The starting design is a nanobody (VHH) modelled against a mostly helical face of allophycocyanin alpha chain 2, a light-harvesting protein from Microchaete diplosiphon.

Target sequence: SIITKMILNADAEVRYLTPGELDQINIFVKSSQRRLQLVEALTQSRATIVKQAGKDIFQRFPRLVAPGGNAYGENMTATCLRDMDYYLRLITYSVAAGDTTPIQEIGIVGVRQMYRSLGTPIDAVAESVRAMKNITTSMLSGEDASEVGTYFDYLITNLQ

Starting design: QVQLQESGGGLVQPGGSLRLSCAASGFTFDIILDYWVRQAPEKGLEWVSTILSALDVIYYKDSVKGRFTVSRDNAKNTLYLQMNSLKPEDAAQYYCARFPVDLGREPYYMYRGQGTQVTVSS

Residues are numbered sequentially along each chain, not by an antibody scheme. All three binding loops meet the target: CDR1 reaches its Lys51 and Thr77, CDR2 lies across its Lys55, Phe58 and Val65, and CDR3 covers its helix around Leu81, Arg82 and Asp85. The nanobody's framework rests against the target loop carrying Pro67 and Tyr72.

Every structure and outcome here comes from computer prediction, and nothing is measured in a lab. Each round makes one or two swaps in the current lead, the best design so far, and is compared with it.

What happens with Leu52Lys and Phe99Thr? Leu52 in CDR2 rests against target Phe58, and Phe99 in CDR3 against target Asn75.

Result: A large predicted loss, so the starting design remains the current lead. No reliable pose emerges. Placing a charge beside an aromatic ring may be costly, but the two swaps cannot be separated.

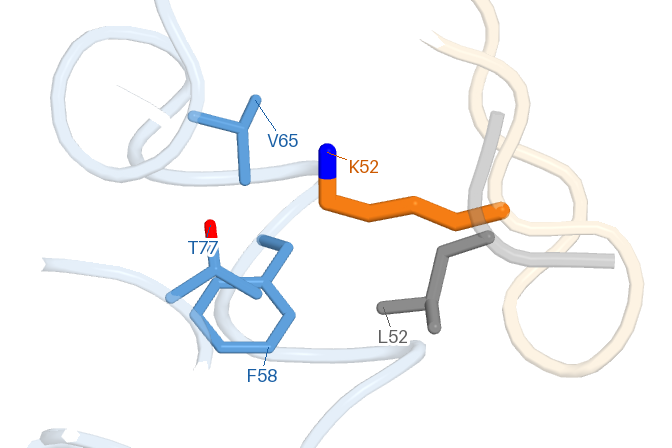
Leu52Lys near target Phe58, Val65 and Thr77, with the old side chain gray, the new one orange and target residues blue. Throughout, dashed lines are the polar contacts of just the one model drawn; the discussion ignores those that don't recur across predictions.

How does the design respond to Leu33Tyr and Val101Met? Leu33 in CDR1 touches target Thr77, while Val101 in CDR3 touches target Leu81.

Result: The variant is predicted to bind far more weakly and is dropped. It cannot be placed on the target with confidence. Both side chains grow, so crowding against the helix is one possible cause.

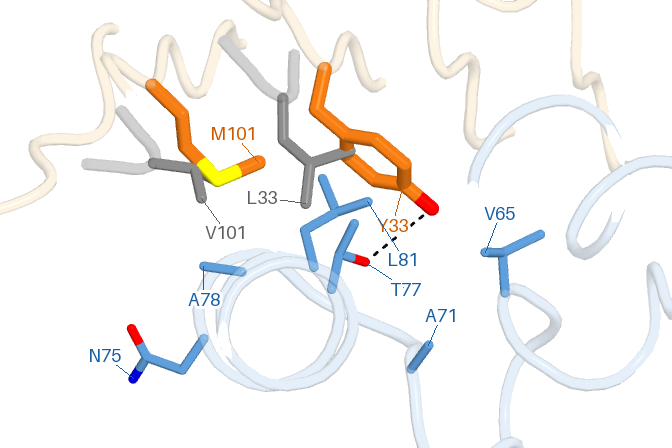
Leu33Tyr and Val101Met near target Thr77, Ala78 and Leu81.

What do Asp30Gly and Glu106Asn do together? Both old residues form salt bridges, Asp30 in CDR1 with target Lys51 and Glu106 in CDR3 with target Arg82.

Result: The pair underperforms by a wide margin in silico and is not kept. Two negative charges are gone, but without a dependable pose the contacts cannot explain the loss.

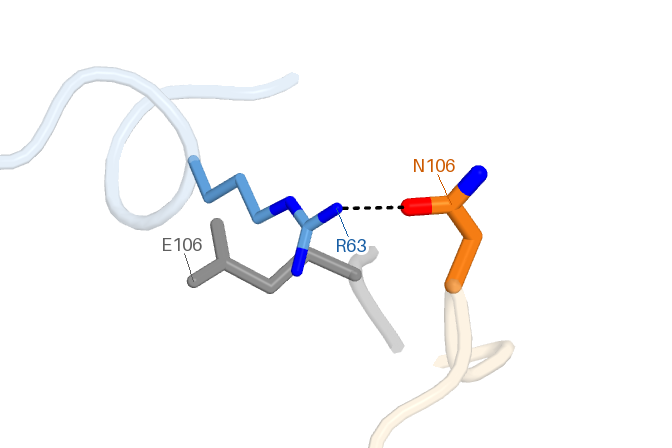
Glu106Asn with target Arg63, the old binder overlaid on the new pose.

What if Glu106Asn comes with Leu33Ile? Glu106 pairs with target Arg82, and Leu33 lies against target Thr77.

Result: The modelled interaction gets stronger, and both swaps enter the current lead. Ile33 reaches target Ala78 as well as Thr77, while Asn106 only grazes Arg82. Binder Ile31 gains a contact with target Leu81, and Asp30 loses its salt bridge. Isoleucine's branching may fit the helix better, though neither swap is isolated. Those two salt bridges appear dispensable here.

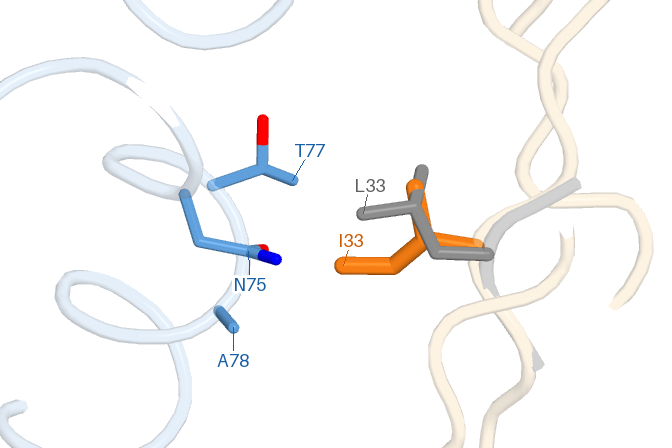
Leu33Ile beside target Asn75, Thr77 and Ala78.

What does Phe99Ile do alone? In the current lead, the Phe99 ring lies against target Asn75 and Ala78.

Result: This design is predicted to bind more tightly and becomes the current lead. Ile99 just brushes target Asn75, while binder Tyr108 now meets target Ala78 and Arg82. A smaller side chain that is still hydrophobic may let the rest of CDR3 settle against the helix.

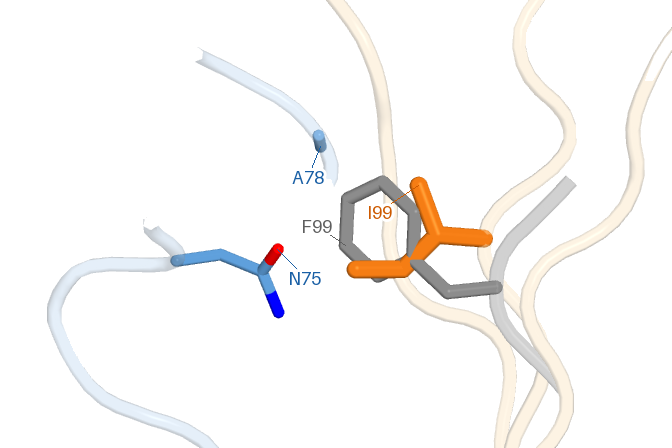
Phe99Ile beside target Asn75 and Ala78.

How do Ala97Met and Gly104Lys fare in CDR3? Ala97 lightly touches target Tyr72, and the Gly104 backbone hydrogen-bonds to target Asp85.

Result: The modelled interaction gets much weaker, and neither swap is kept. The pose shifts, neither new residue holds a stable contact, and binder Ile31 and Ala54 leave target Lys51. Added bulk, or a positive charge near target Arg46, could be responsible.

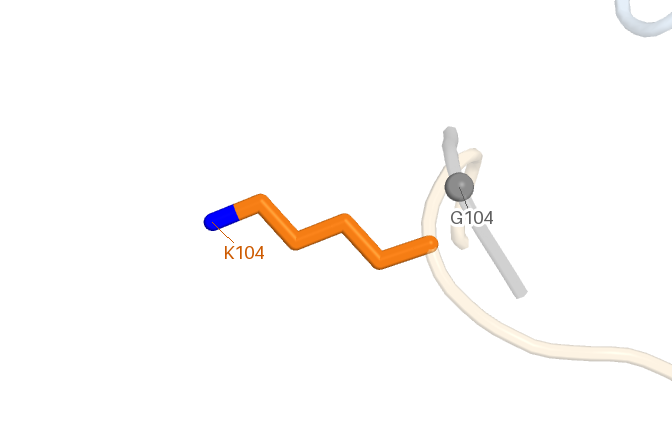
Gly104Lys with the old binder overlaid on the new pose and no target residue near enough to draw.

What about Ala54Asp and Val57Leu in CDR2? Ala54 sits against target Lys51, and Val57 against target Lys55.

Result: A predicted gain, and both swaps are carried forward. Leu57 spans target Lys55, Phe58 and Gln59, while Asp54 stays against Lys51. Binder Leu55 and Tyr59 add hydrogen bonds to the same helix. The longer leucine plausibly covers more surface, and aspartate may suit the nearby lysines, but their shares are unknown.

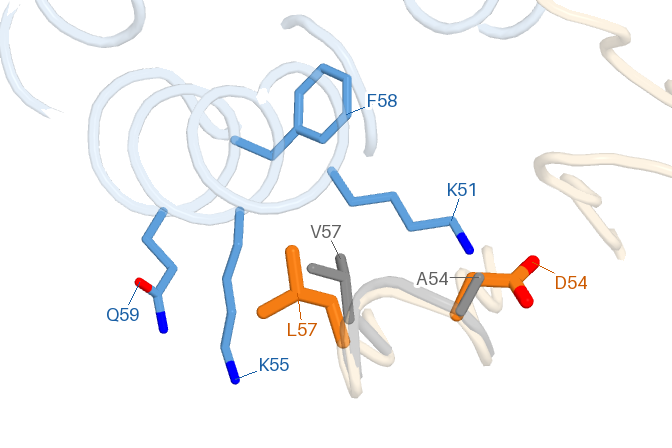
Val57Leu and Ala54Asp along target Lys51, Lys55, Phe58 and Gln59.

What follows from Asp30Gly and Met110Gly? Asp30 now has a backbone hydrogen bond with target Lys51, and Met110 in CDR3 has no lasting contact.

Result: Predicted binding is about the same, so the current lead stands. Gly30 loses touch with the target, Gly110 skims its Tyr72, and binder Asp54 forms a salt bridge with its Lys51. Neither removed side chain seems essential in this setting.

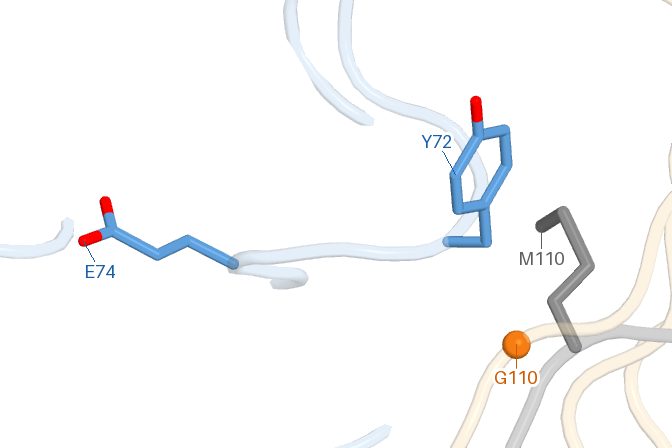
Met110Gly near target Tyr72 and Glu74.

How does CDR2 take Asp56Leu and Leu57Tyr? Binder Asp56 grazes target Lys55, while Leu57 covers target Lys55, Phe58 and Gln59.

Result: A large predicted loss, and the pair is set aside. Leu56 finds no stable partner. Tyr57 hydrogen-bonds to target Gln59 and the Lys55 backbone but no longer meets Phe58, and binder Leu55 loses its hydrogen bond. New polar contacts may not repay a disturbed hydrophobic fit, although either swap could be the cause.

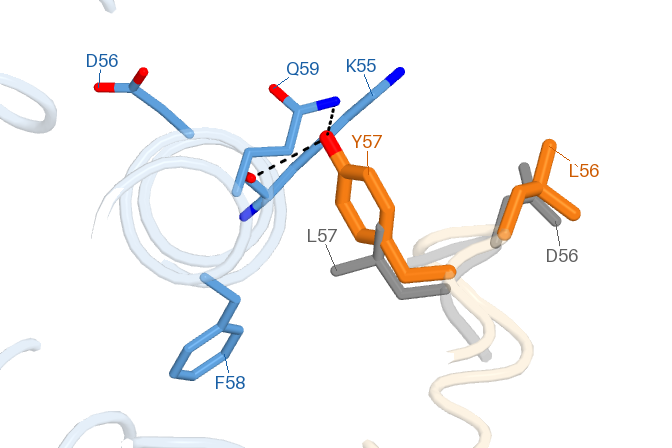
Leu57Tyr and Asp56Leu near target Lys55, Phe58 and Gln59.

What comes of Leu52Phe and Leu103Trp? Leu52 touches target Phe58 and Thr77, and Leu103 in CDR3 nestles among target Ala47, Val50 and Asp85.

Result: The design is predicted to bind much more weakly and is discarded. Phe52 adds target Val65, but Trp103 loses Ala47, and binder Asp30 and Leu55 lose their backbone hydrogen bonds. One or both rings may be too bulky, easing neighbouring residues off the target.

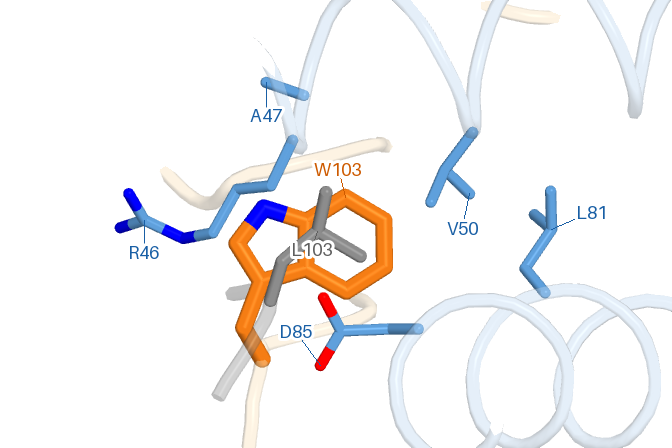
Leu103Trp among target Arg46, Ala47, Val50, Leu81 and Asp85.

What if Ser53Pro accompanies Met110Gly? Neither Ser53 in CDR2 nor Met110 is in regular contact with the target.

Result: The variant is roughly level in silico, and the current lead is unchanged. Pro53 stays out of contact, while Gly110 makes a hydrogen bond with target Tyr72, backbone to backbone. Losing the bond between binder Asp30 and target Lys51 may offset it.

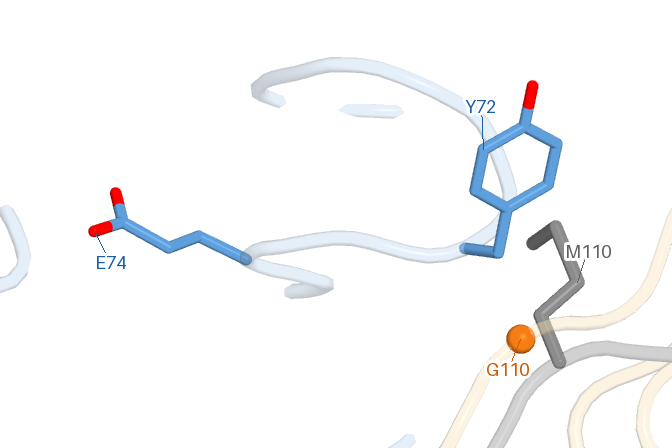
Met110Gly beside target Tyr72 and Glu74.

What does Gly104Asp do by itself? Gly104 meets target Asp85 through a backbone hydrogen bond.

Result: No clear predicted change, so glycine stays. Asp104 trades that bond for a salt bridge with target Arg46, perhaps an even exchange. The position evidently has room for at least a short, acidic side chain.

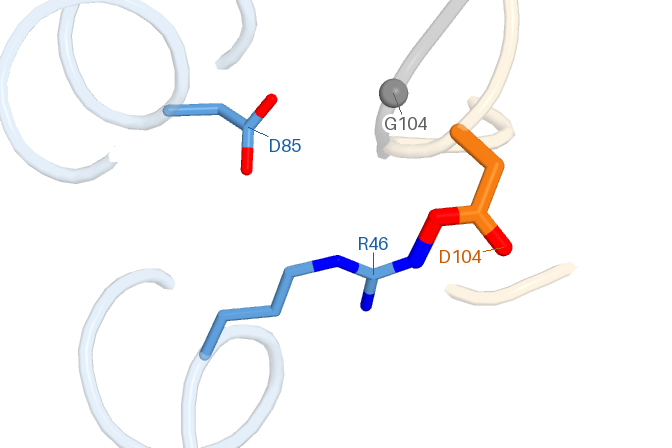
Gly104Asp with target Arg46 and Asp85.

And what if Gly104Asp is joined by Tyr108Phe? Gly104 bonds to target Asp85, while Tyr108 in CDR3 touches target Ala78 and hydrogen-bonds to Thr79.

Result: The combination underperforms in silico and is dropped. Asp104 again pairs with target Arg46, and Phe108 lies against target Ala78 and Arg82 without the bond to Thr79. Since Gly104Asp alone is neutral, the missing hydroxyl probably matters, at least alongside Asp104.

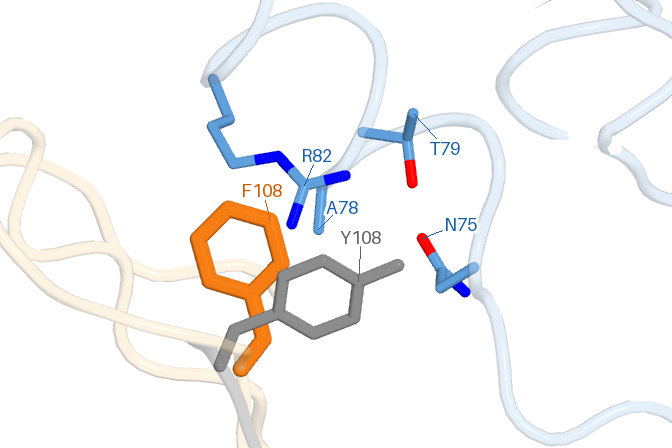
Tyr108Phe near target Asn75, Ala78, Thr79 and Arg82.

How does Tyr108Phe behave with Met110Ser? Tyr108 engages target Ala78 and Thr79, whereas Met110 has no settled partner.

Result: The modelled interaction holds about steady, and neither swap is adopted. Phe108 rests on target Ala78, Thr79 and Arg82, and Ser110 brushes target Glu74. The hydroxyl seems expendable here, possibly because Gly104 is still in place or because Ser110 compensates.

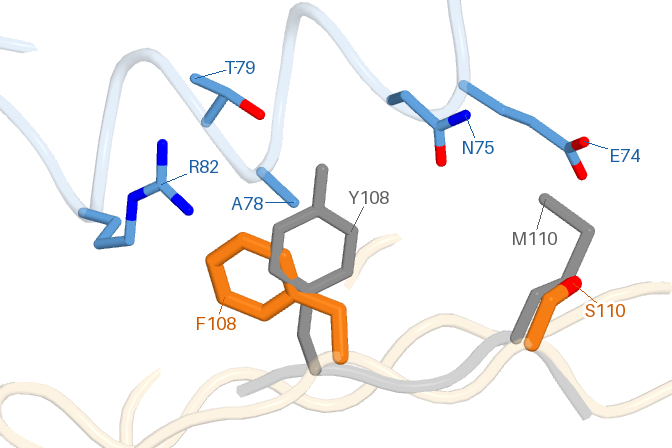
Tyr108Phe and Met110Ser near target Glu74, Ala78, Thr79 and Arg82.

What is the effect of Asp56Gly and Pro107Gln? Binder Asp56 makes only glancing contact with target Lys55, and Pro107 in CDR3 has no consistent contact.

Result: A slight predicted gain, and both swaps join the current lead. Gly56 sits clear of the target, and Gln107 just reaches its Arg82. Elsewhere, binder Tyr35 gains a hydrogen bond to target Thr77 and Val101 regains target Leu81, while Leu55 loses its backbone bond. Both swaps allow more backbone freedom, so the benefit may be indirect.

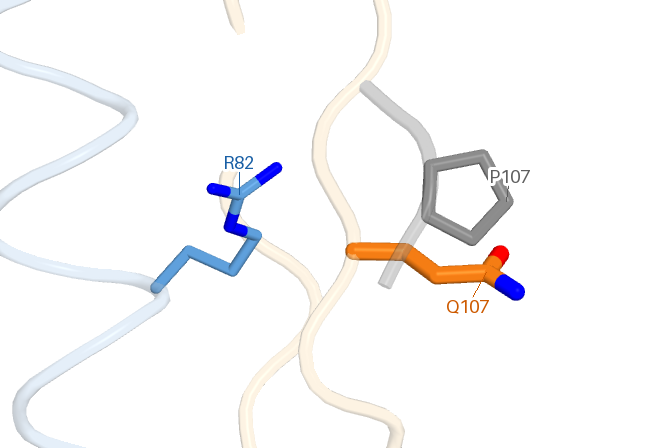
Pro107Gln beside target Arg82.

What happens when Asn106Glu restores the starting residue? In the current lead, Asn106 hydrogen-bonds to target Asp85 and Arg89 and lies against Tyr86.

Result: Predicted binding hardly moves, and Asn106 is retained. Glu106 only skims target Arg82 and Arg89. The contacts do not explain why losing those hydrogen bonds costs so little.

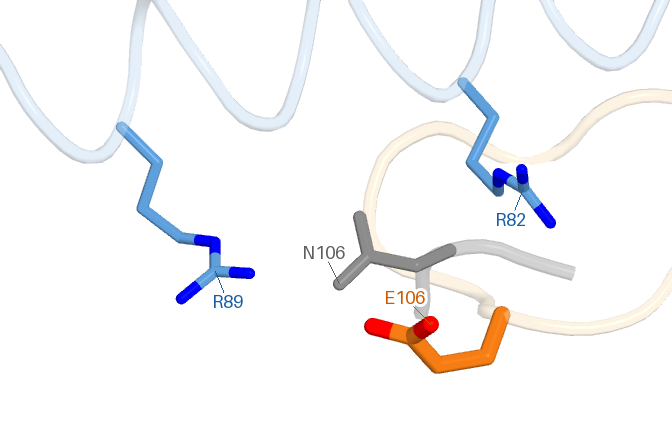
Asn106Glu with target Arg82 and Arg89, the old binder overlaid on the new pose.

How does Leu52Met compare? Leu52 sits against target Phe58 and Thr77.

Result: The two designs perform about equally in silico, so leucine remains. Met52 keeps both contacts and adds target Val65, while binder Thr50 loses its hydrogen bond to that residue's backbone. A flexible hydrophobic chain seems an adequate substitute.

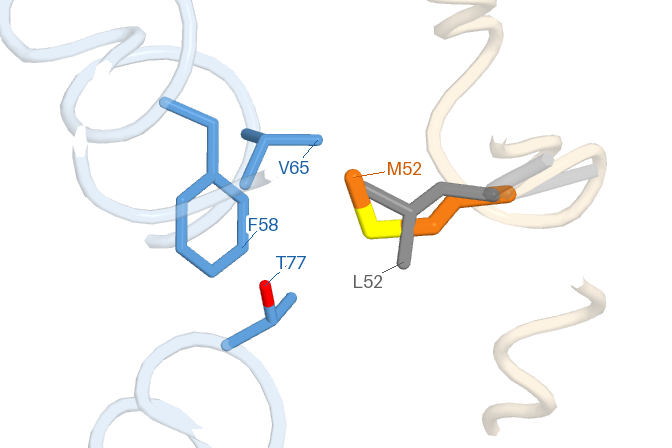
Leu52Met among target Phe58, Val65 and Thr77.

What does the reversal Ile33Leu do? Ile33 now touches target Thr77, Ala78 and Leu81.

Result: There is no evident predicted gain or loss, and isoleucine stays. Leu33 meets the same target residues. At this stage either branching pattern appears to fit, which cautions against crediting Leu33Ile alone for the earlier gain.

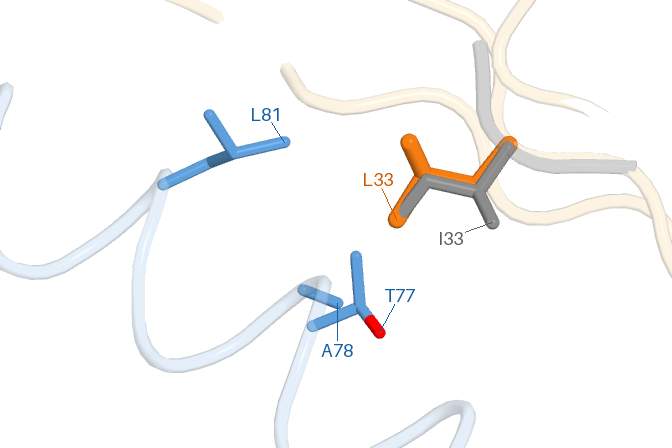
Ile33Leu against target Thr77, Ala78 and Leu81.

What do Asp30His and Asn106Tyr bring? Asp30 touches target Ala47 and has a backbone hydrogen bond with Lys51, while Asn106 engages target Asp85, Tyr86 and Arg89.

Result: The modelled interaction gets far weaker, and the swaps are left behind. The nanobody adopts a different pose, with His30 out of contact and Tyr106 against target Phe61 and Arg63. The larger rings may not fit the earlier arrangement, though neither is tested alone.

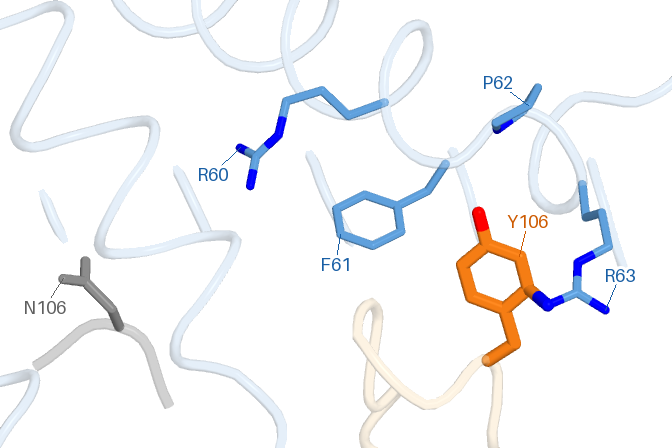
Asn106Tyr with target Arg60, Phe61, Pro62 and Arg63, the old binder overlaid on the new pose.

Which design comes out best overall? It is the one carrying Leu33Ile, Ala54Asp, Asp56Gly, Val57Leu, Phe99Ile, Glu106Asn and Pro107Gln. It is predicted to bind far more tightly than the start, and its interface is modelled with confidence.

Final design: QVQLQESGGGLVQPGGSLRLSCAASGFTFDIIIDYWVRQAPEKGLEWVSTILSDLGLIYYKDSVKGRFTVSRDNAKNTLYLQMNSLKPEDAAQYYCARIPVDLGRNQYYMYRGQGTQVTVSS

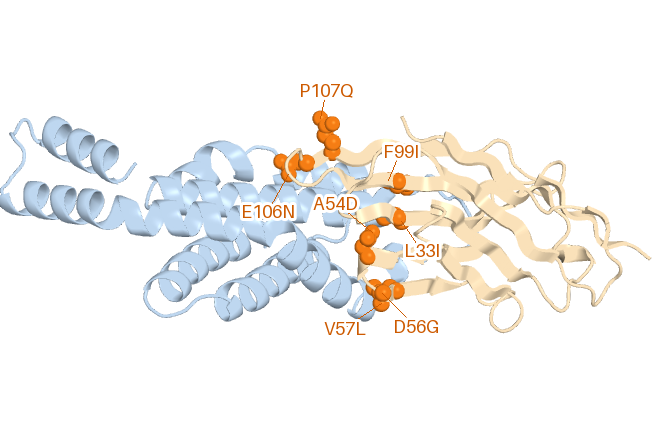
The final complex, with the target pale blue, the binder pale orange and side chains that differ from the start as orange spheres.

What does this target want from a binder? The predictions favor medium-sized hydrophobic side chains along its helices. Binder Leu52, Leu55 and Leu57 surround target Phe58. Binder Ile31, Ile33 and Val101 gather around target Leu81, and Leu103 covers target Ala47 and Val50. Methionine serves about equally at binder position 52, as does leucine at 33, while isoleucine is preferred to phenylalanine at 99. Framework Val37, Leu45 and Trp47 support the target loop around Pro67 and Tyr72, though no round varies them.

Polar contacts complete the modelled interface, with binder Tyr35 bonding to target Thr77 and Gly104 and Asn106 to target Asp85. There is some latitude, since binder position 104 accepts aspartate, 106 accepts glutamate and 110 tolerates small residues. Extra salt bridges or hydrogen bonds do not reliably bring a predicted gain.

The predictions disfavor combining Asp104 with Phe108 in the binder. They weigh more heavily against designs with aromatic rings at binder positions 33, 52, 57, 103 or 106, or lysine at 52 or 104, although each of those warnings rests on a paired swap.